# Designing a minibinder against a bacterial hydrolase

The target is a bacterial hydrolase, or possibly one domain of it.

Target sequence: MKPKKYKMTCPCCGYICRSDSPKGHFNTCEICFWEDDPIQSEDPNYSGGANDISLKDAQRNFNLFGACNKEFLKFVRPVNELDIRDPEWNYFKD

Starting binder: GLSKKEQHEKRARMLMRFFERELEELREERRAEGLSTSEDDVVEEYLGTYSDHAKRKIMKIIGAEEATEEERAEILRAMMRAAFREILQ

Here is the predicted structure of the unmutated complex.
């Protein structure tokens, strides 16, 4: 078993995980299923990148039903007591 | 609104800004470890972190989906070299 090198905050749900790749490398979050697209992080209103919906909408969706998009509800896992949310993570509001 | 070409160009510029920040961070890490901070060494290390999956995703976003595996690496290298040179400004 080899350790993952990078500590990553999901831009959509804000939870910290470990990854084999740095931020902005399209890693899929196991909690909310957002793909870490660096352009959608730079422009939270941009849709049609690696994710069909914008980061702003994905954050809203996670807050409402626990996934970045409804199509991924079968694949996500719930947040548990061991998950740590990054205190520097920001939620976009309308 | 922006045309499709203009949208791809805007995305490429935003990606360049992202590369500038990541390359600057990597350069600082290498300096702290006593490693070379030359353009070639920093860019090649950073490029080497990108899987083919990540490269293909970027190509789609910037409008270069027809790029071959070799071309994807070449495009990213050129962008990263340009971003690195902006750090030196």
């Amino acid at each position: 078993m080899k350790p993952k090198k990078y500590k990553m905050t999901c831009p959509c749900c804000g939870y910290i995980c470990r990854s084999d790749s740095p931020k902005g490398h399209f890693n899929t979050c196991e909690i909310c299923f957002w793909e870490d697209d660096p352009i959608q992080s730079e422009d939270p209103n941009y849709s049609g990148g690696a994710n069909d919906i914008s980061l702003k909408d994905a954050q809203r969706n996670f807050n409402l039903f626990g996934a970045c998009n409804k199509e991924f509800l079968k694949f996500v896992r719930p947040v548990n007591e061991l998950d740590i949310r990054d205190p520097e993570w920001n939620y976009f509001k309308d | 609104g922006l045309s499709k070409k203009e949208q791809h160009e805007k995305r490429a510029r935003m990606l360049m800004r992202f590369f500038e920040r990541e390359l600057e961070e990597l350069r600082e890490e290498r300096r702290a470890e006593g490693l070379s901070t030359s353009e070639d060494d920093v860019v090649e290390e950073y490029l080497g972190t990108y899987s083919d999956h990540a490269k293909r995703k970027i190509m789609k976003i910037i409008g270069a989906e027809e790029a071959t595996e070799e071309e994807r690496a070449e495009i990213l290298r050129a962008m990263m070299r340009a971003a690195f040179r902006e750090i030196l400004q």

All structures and binding effects here are predicted by computer, not measured in the lab.

## Trial 1: p.Lys57Gln

Binder Lys57, in helix 3, lies against target Phe26 and forms a salt bridge with target Glu35.

The modelled interaction gets stronger, making this the baseline. Gln57 keeps the Phe26 contact and hydrogen-bonds to Glu35, as binder His53 now does too, while the binder loses touch with target Lys23. Neutral donors apparently can satisfy Glu35, though why they do better here is unclear.

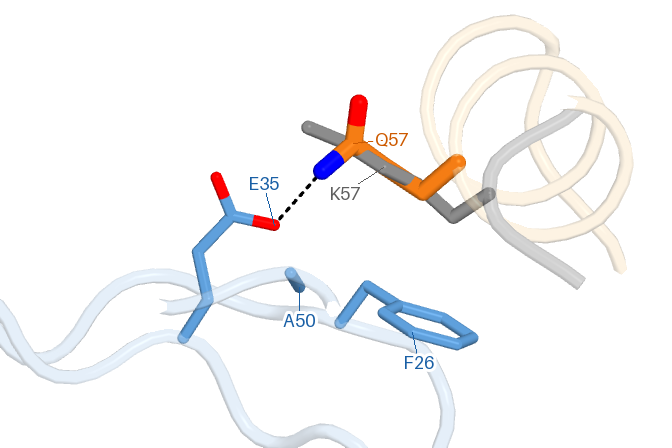
p.Lys57Gln beside target Phe26, Glu35 and Ala50, with the old side chain gray, the new one orange and target residues blue. In every panel, a dashed line is a polar contact in that particular model; the description keeps to bonds found in a majority of the models.

## Trial 2: p.Phe18Tyr, p.Ala54Ser, p.Gln57Ala, p.Lys60Ala

Binder Phe18, in helix 1, touches target Gly24 and Pro38. In helix 3, Gln57 engages target Phe26 and Glu35, Ala54 grazes His25 and Phe26, and Lys60 brushes Gly49.

The set is predicted to impair binding sharply. Tyr18 and Ser54 hydrogen-bond to the target backbone at Lys23 and His25, respectively, but Ala57 cannot reach Glu35. The new bonds may not repay that loss and the cost of shielding hydroxyls from water.

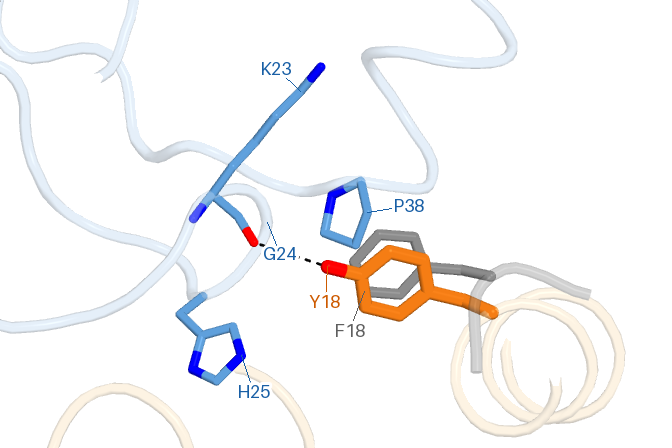
p.Phe18Tyr with target Lys23, Gly24, His25 and Pro38.

## Trial 3: p.Met14Leu

Binder Met14, in helix 1, rests against target Ile39 and Glu42.

The modelled interaction weakens, so methionine stays. Leu14 retains only Ile39, perhaps because its shorter, branched side chain reaches Glu42 less easily in this setting.

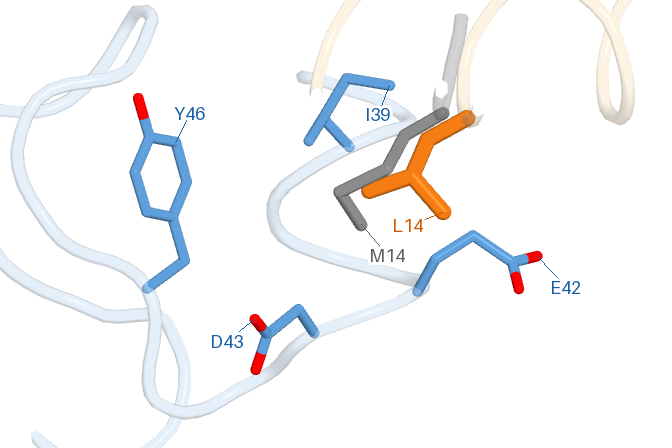
p.Met14Leu near target Ile39, Glu42, Asp43 and Tyr46.

## Trial 4: p.Met14Lys, p.Ala54Leu, p.Lys60Arg

Binder Met14 contacts target Ile39 and Glu42, while Ala54 skims target His25 and Phe26, and Lys60 skims Gly49.

Predicted binding is badly impaired, and no reliable complex emerges. Possibly the Lys14 charge sits poorly beside hydrophobic Ile39, or Leu54 crowds the target's rings.

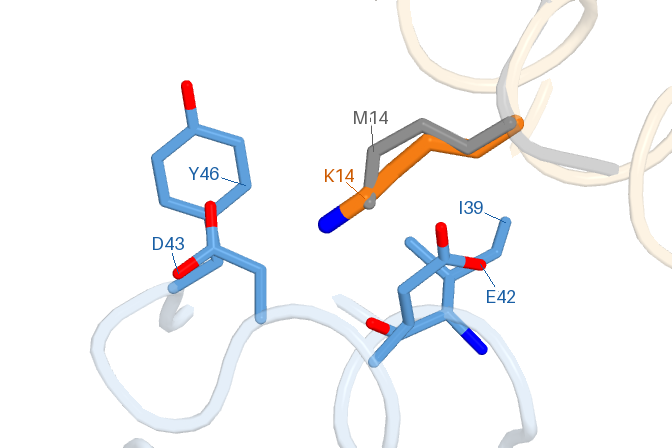
p.Met14Lys overlaid on the baseline pose, near target Ile39, Glu42, Asp43 and Tyr46.

## Trial 5: p.Met14Leu, p.Phe18Trp, p.Tyr50Phe, p.Gln57Lys

Binder Met14 touches target Ile39 and Glu42, and Phe18 touches Gly24 and Pro38. Binder Tyr50, in the loop before helix 3, leans on and hydrogen-bonds to target His25. Binder Gln57 meets target Phe26 and Glu35.

This combination is predicted to improve binding and becomes the baseline. Trp18 extends to target Lys23, Ser41 and Glu42, and Leu14 now reaches Glu42 and Asp43. Phe50 stays against His25 without the hydrogen bond. Lys57 restores the Glu35 salt bridge, and binder Glu22 and Glu25 pair with target Lys23.

The broad tryptophan ring is a plausible contributor, but is not tested alone. Context evidently matters, since Leu14 was unfavorable by itself and Lys57 reverses an earlier gain.

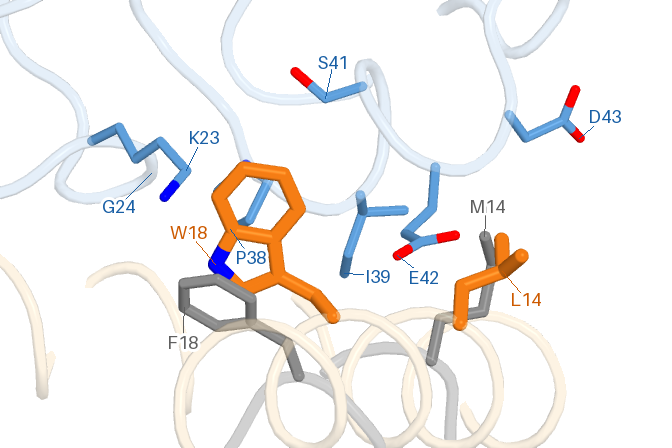
p.Phe18Trp and p.Met14Leu among target Lys23, Gly24, Pro38, Ile39, Ser41, Glu42 and Asp43.

## Trial 6: p.Lys10Arg

Binder Lys10, in helix 1, forms a salt bridge with target Asp43.

Predicted binding is essentially unchanged, and the baseline keeps lysine. Arg10 makes the same bridge, so either positive side chain seems to serve.

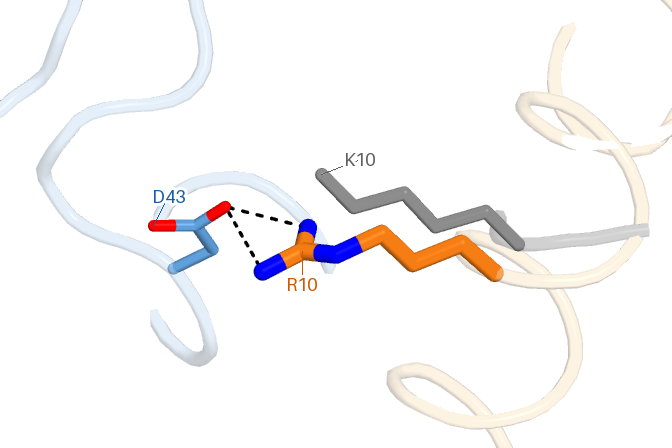
p.Lys10Arg next to target Asp43.

## Trial 7: p.Leu15Glu, p.Glu22Leu, p.Thr49Leu, p.Lys57Pro

In helix 1, binder Leu15 contacts target Pro38 and Ile39, and Glu22 pairs with target Lys23. Binder Thr49, in helix 2, touches target Pro22, while Lys57 engages Phe26 and Glu35.

The modelled interaction becomes far weaker, with no dependable placement of the binder. Likely causes include a charge against a hydrophobic patch, the removal of salt-bridge partners and a proline distorting helix 3.

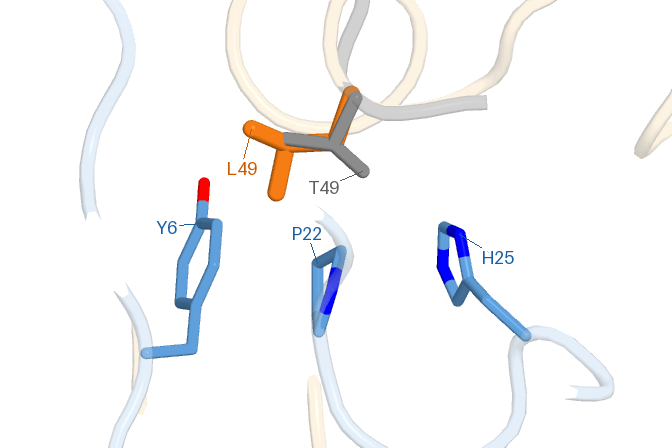
p.Thr49Leu overlaid on the baseline pose, near target Tyr6, Pro22 and His25.

## Trial 8: p.Asp52Leu

Binder Asp52, in helix 3, has no lasting contact with the target.

The modelled interaction holds about level, and the mutation is not kept. Leu52 also stays clear of the target, which probably explains the indifference. A new salt bridge between binder Arg17 and target Glu42 brings no evident benefit.

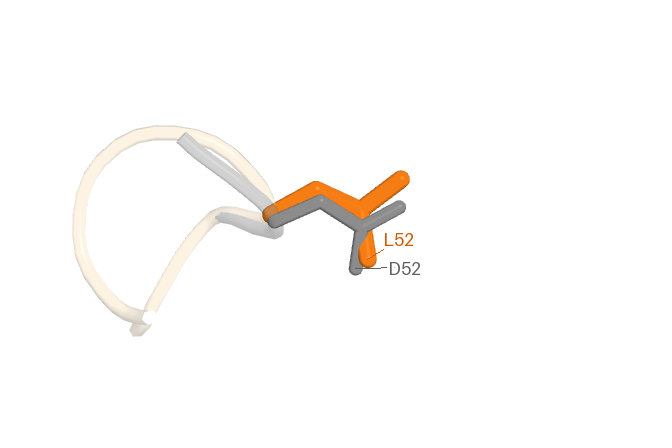
p.Asp52Leu, with no target residue close enough to draw.

## Trial 9: p.Glu29Lys, p.Phe50Met, p.Ala54Met

Binder Glu29, in helix 1, is off the interface. Binder Phe50 lies against target His25, and Ala54 only just meets His25 and Phe26.

Together these are predicted to impair binding severely. Met50 loses His25, Met54 presses against both target rings, and the binder shifts, pulling Leu14 from target Glu42 and Asp43. Bulk at 54 may wedge the partners out of alignment, though losing the ring at 50 could matter as much.

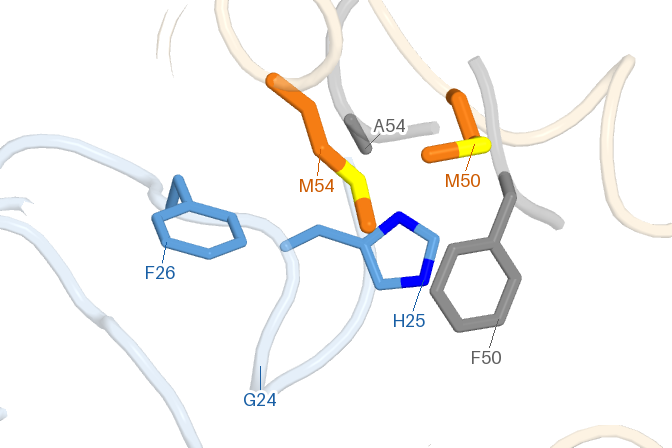
p.Ala54Met and p.Phe50Met by target Gly24, His25 and Phe26.

## Trial 10: p.Arg11Gly, p.Asp52Leu, p.Lys55Arg

Binder Arg11, in helix 1, contacts target Ile39 and Tyr46 and hydrogen-bonds to the latter. Binder Asp52 and Lys55, in helix 3, make no persistent target contacts.

The modelled interaction strengthens, and all three mutations enter the baseline. Gly11 hardly reaches the target, and Leu52 and Arg55 stay away from it. Binder Trp18 gains target His25, and binder His53 hydrogen-bonds to Glu35 and the Phe26 backbone, while contacts with Asp43 disappear.

Removing the long arginine may let the binder settle differently around His25 and Phe26. Leu52 alone made little difference, but the effects of Gly11 and Arg55 cannot be separated.

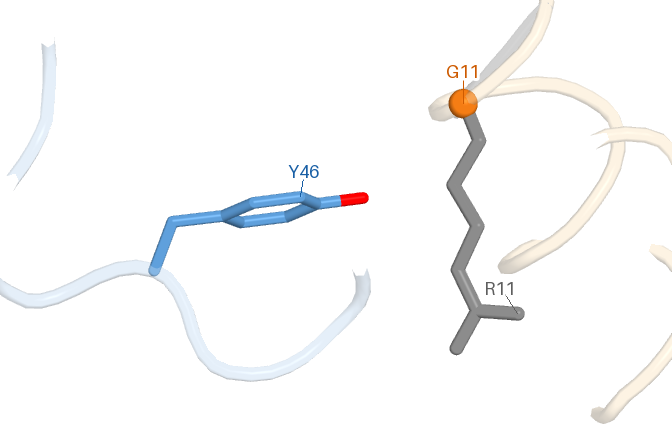
p.Arg11Gly near target Tyr46, with the old binder overlaid on the new pose.

## Trial 11: p.Gly11Lys, p.Leu15Asp, p.Phe50Leu, p.Lys60Leu

Binder Gly11 grazes target Ile39 and Tyr46, Leu15 touches Ile39, and Phe50 touches His25. Binder Lys60 now hydrogen-bonds to the target's Ala50 backbone and forms a salt bridge with the target's Asp52.

Predicted binding falls steeply, leaving no trustworthy complex. Leucine cannot make the polar bonds of Lys60, and Asp15 again puts an acid beside Ile39. Either could contribute.

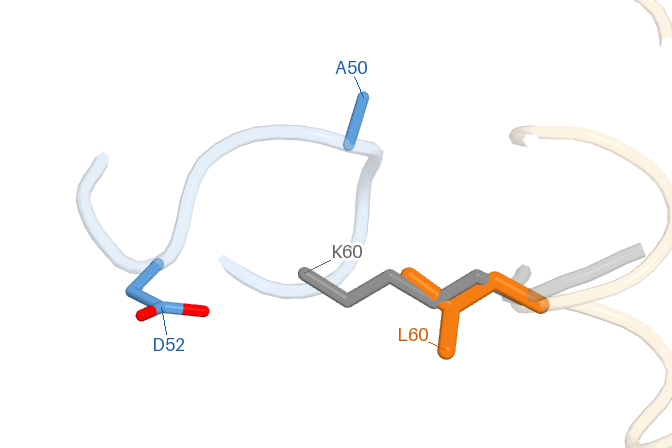
p.Lys60Leu overlaid on the baseline pose, beside target Ala50 and Asp52.

## Trial 12: p.Arg21Ala, p.Phe50Leu, p.Lys57Tyr, p.Ile61Thr

Binder Arg21, in helix 1, pairs with target Glu42, Phe50 meets His25, and Lys57 engages Phe26 and Glu35. Binder Ile61, in helix 3, nestles against target Phe26, Gly49 and Ala50.

The result is a much weaker modelled interaction with an uncertain pose. The mutations remove positive partners for target acids and shrink the hydrophobic cover over His25 and Phe26, losses that probably add up.

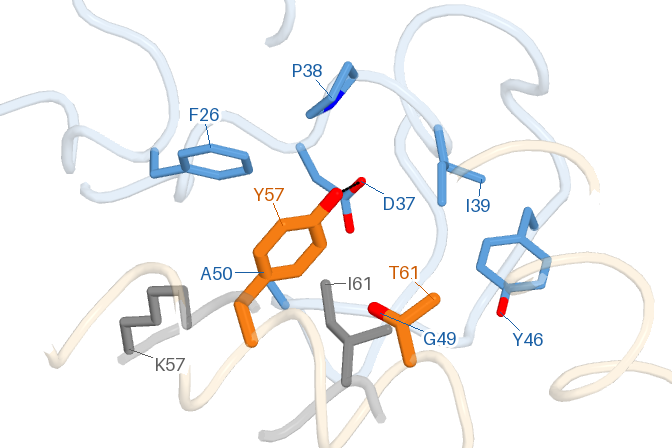
p.Lys57Tyr and p.Ile61Thr with target residues including Phe26, Ile39, Gly49 and Ala50.

## Trial 13: p.Lys10Leu, p.Phe50Gln, p.Lys57Tyr, p.Ile61Lys

Binder Lys10 now rests on target Tyr46, and Phe50 on His25. Binder Lys57 and Ile61 share target Phe26, also reaching Glu35 and Gly49/Ala50, respectively.

These mutations are predicted to impair binding heavily, and the binder finds no convincing position. Polar Gln50 and charged Lys61 probably suit these ring-facing sites poorly, and Tyr57 cannot form a salt bridge.

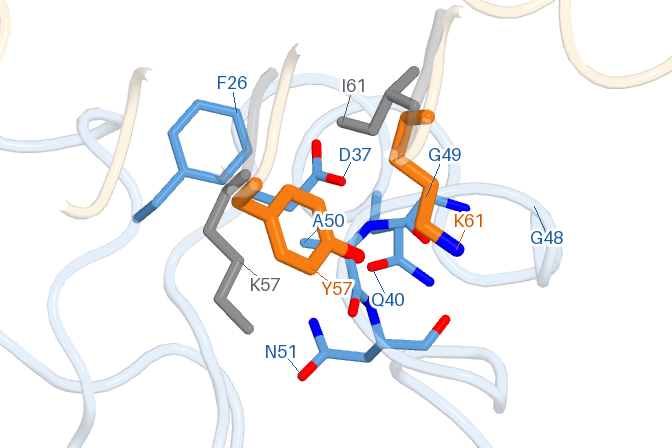
p.Ile61Lys and p.Lys57Tyr overlaid on the baseline pose, near target residues including Phe26, Asp37, Gly49 and Ala50.

## Trial 14: p.Ser51Glu

Binder Ser51, in the loop before helix 3, brushes target Ser21.

There is no appreciable change in predicted binding, so serine remains. Glu51 makes equally slight contact, suggesting a tolerant edge position.

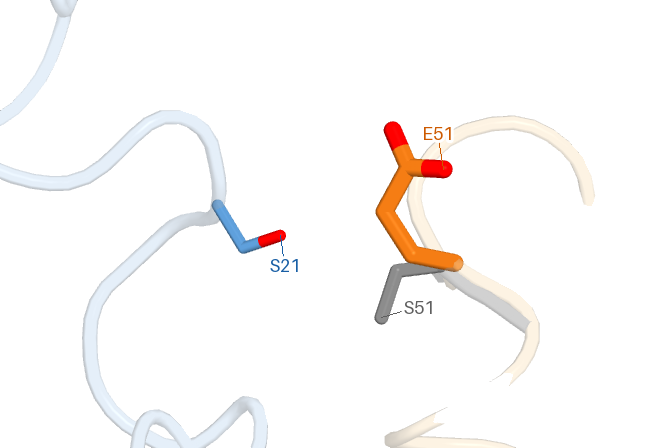
p.Ser51Glu beside target Ser21.

## Trial 15: p.Lys10Leu, p.Gly11Arg, p.Ser51His, p.Lys57Tyr

Binder Lys10 touches target Tyr46, Gly11 skims Ile39 and Tyr46, Ser51 skims Ser21, and Lys57 engages Phe26 and Glu35.

The modelled interaction gets much weaker. Arg11 regains its Tyr46 hydrogen bond, but Tyr57 loses Glu35 and the binder moves. Binder Trp18 leaves target His25, and His53 loses its hydrogen bonds. This reverses gains from trial 10, consistent with arginine favoring a different seating, although Tyr57 may also be responsible.

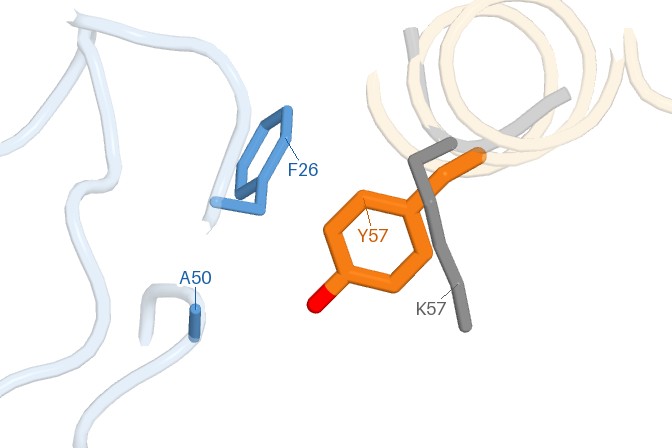
p.Lys57Tyr near target Phe26 and Ala50, with the old binder overlaid on the new pose.

## Trial 16: p.Leu14Phe, p.Ala54Val, p.Ile61Leu

Binder Leu14 contacts target Ile39 and Tyr46, Ala54 grazes His25 and Phe26, and Ile61 meets Phe26, Gly49 and Ala50.

Predicted binding is greatly impaired. Phe14 trades Tyr46 for Pro38 and Glu42, Val54 presses on His25 and Phe26, and Leu61 loses Ala50. Binder His53 and Lys60 lose their hydrogen bonds. All three swaps stay hydrophobic, so shape is the likelier problem, perhaps through displacement of helix 3.

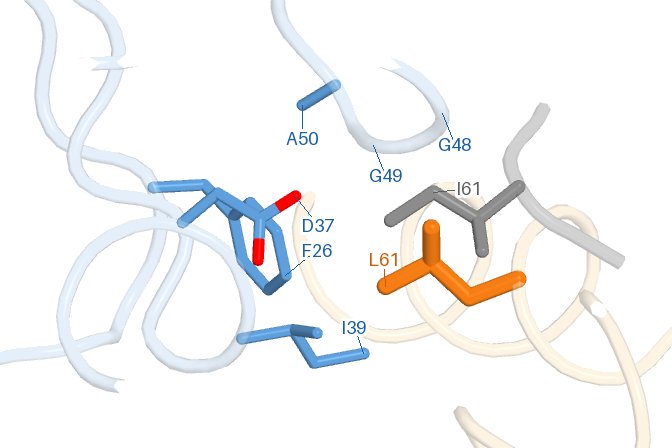
p.Ile61Leu with target residues including Phe26, Ile39, Gly49 and Ala50.

## What the predictions favor

The best design comes from trial 10 and is predicted to bind far better than the start, with a confidently modelled interface. It carries p.Arg11Gly, p.Met14Leu, p.Phe18Trp, p.Tyr50Phe, p.Asp52Leu and p.Lys55Arg.

Final binder: GLSKKEQHEKGARLLMRWFERELEELREERRAEGLSTSEDDVVEEYLGTFSLHARRKIMKIIGAEEATEEERAEILRAMMRAAFREILQ

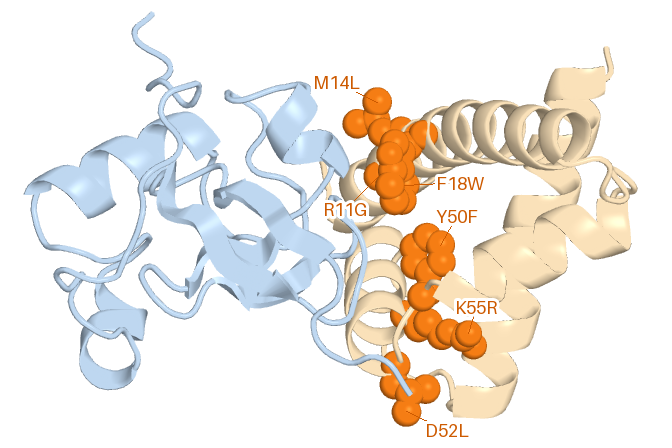
The final complex, with the target pale blue, the binder pale orange and side chains that differ from the start as orange spheres.

The predictions favor close hydrophobic cover of the target's His25, Phe26, Pro38 and Ile39. Binder Phe50 and Trp18 supply aromatic rings at His25, with Trp18 also covering Pro38. Binder Ile58 and Ile61 lie against Phe26, and Leu14 and Leu15 against Ile39. Small residues appear to suit positions 11 and 54.

The surrounding target acids favor positive charges or hydrogen-bond donors: binder Arg21 for Glu42, Lys60 for Asp52, and His53 with lysine or glutamine at 57 for Glu35. Binder positions 51 and 52 look tolerant.

The changes to avoid are acids at 15, non-aromatic residues at 50, anything larger than alanine at 54, alanine, proline or tyrosine at 57, and polar residues at 61. Each appears only alongside other mutations, so these warnings are inferences from recurring patterns and chemistry.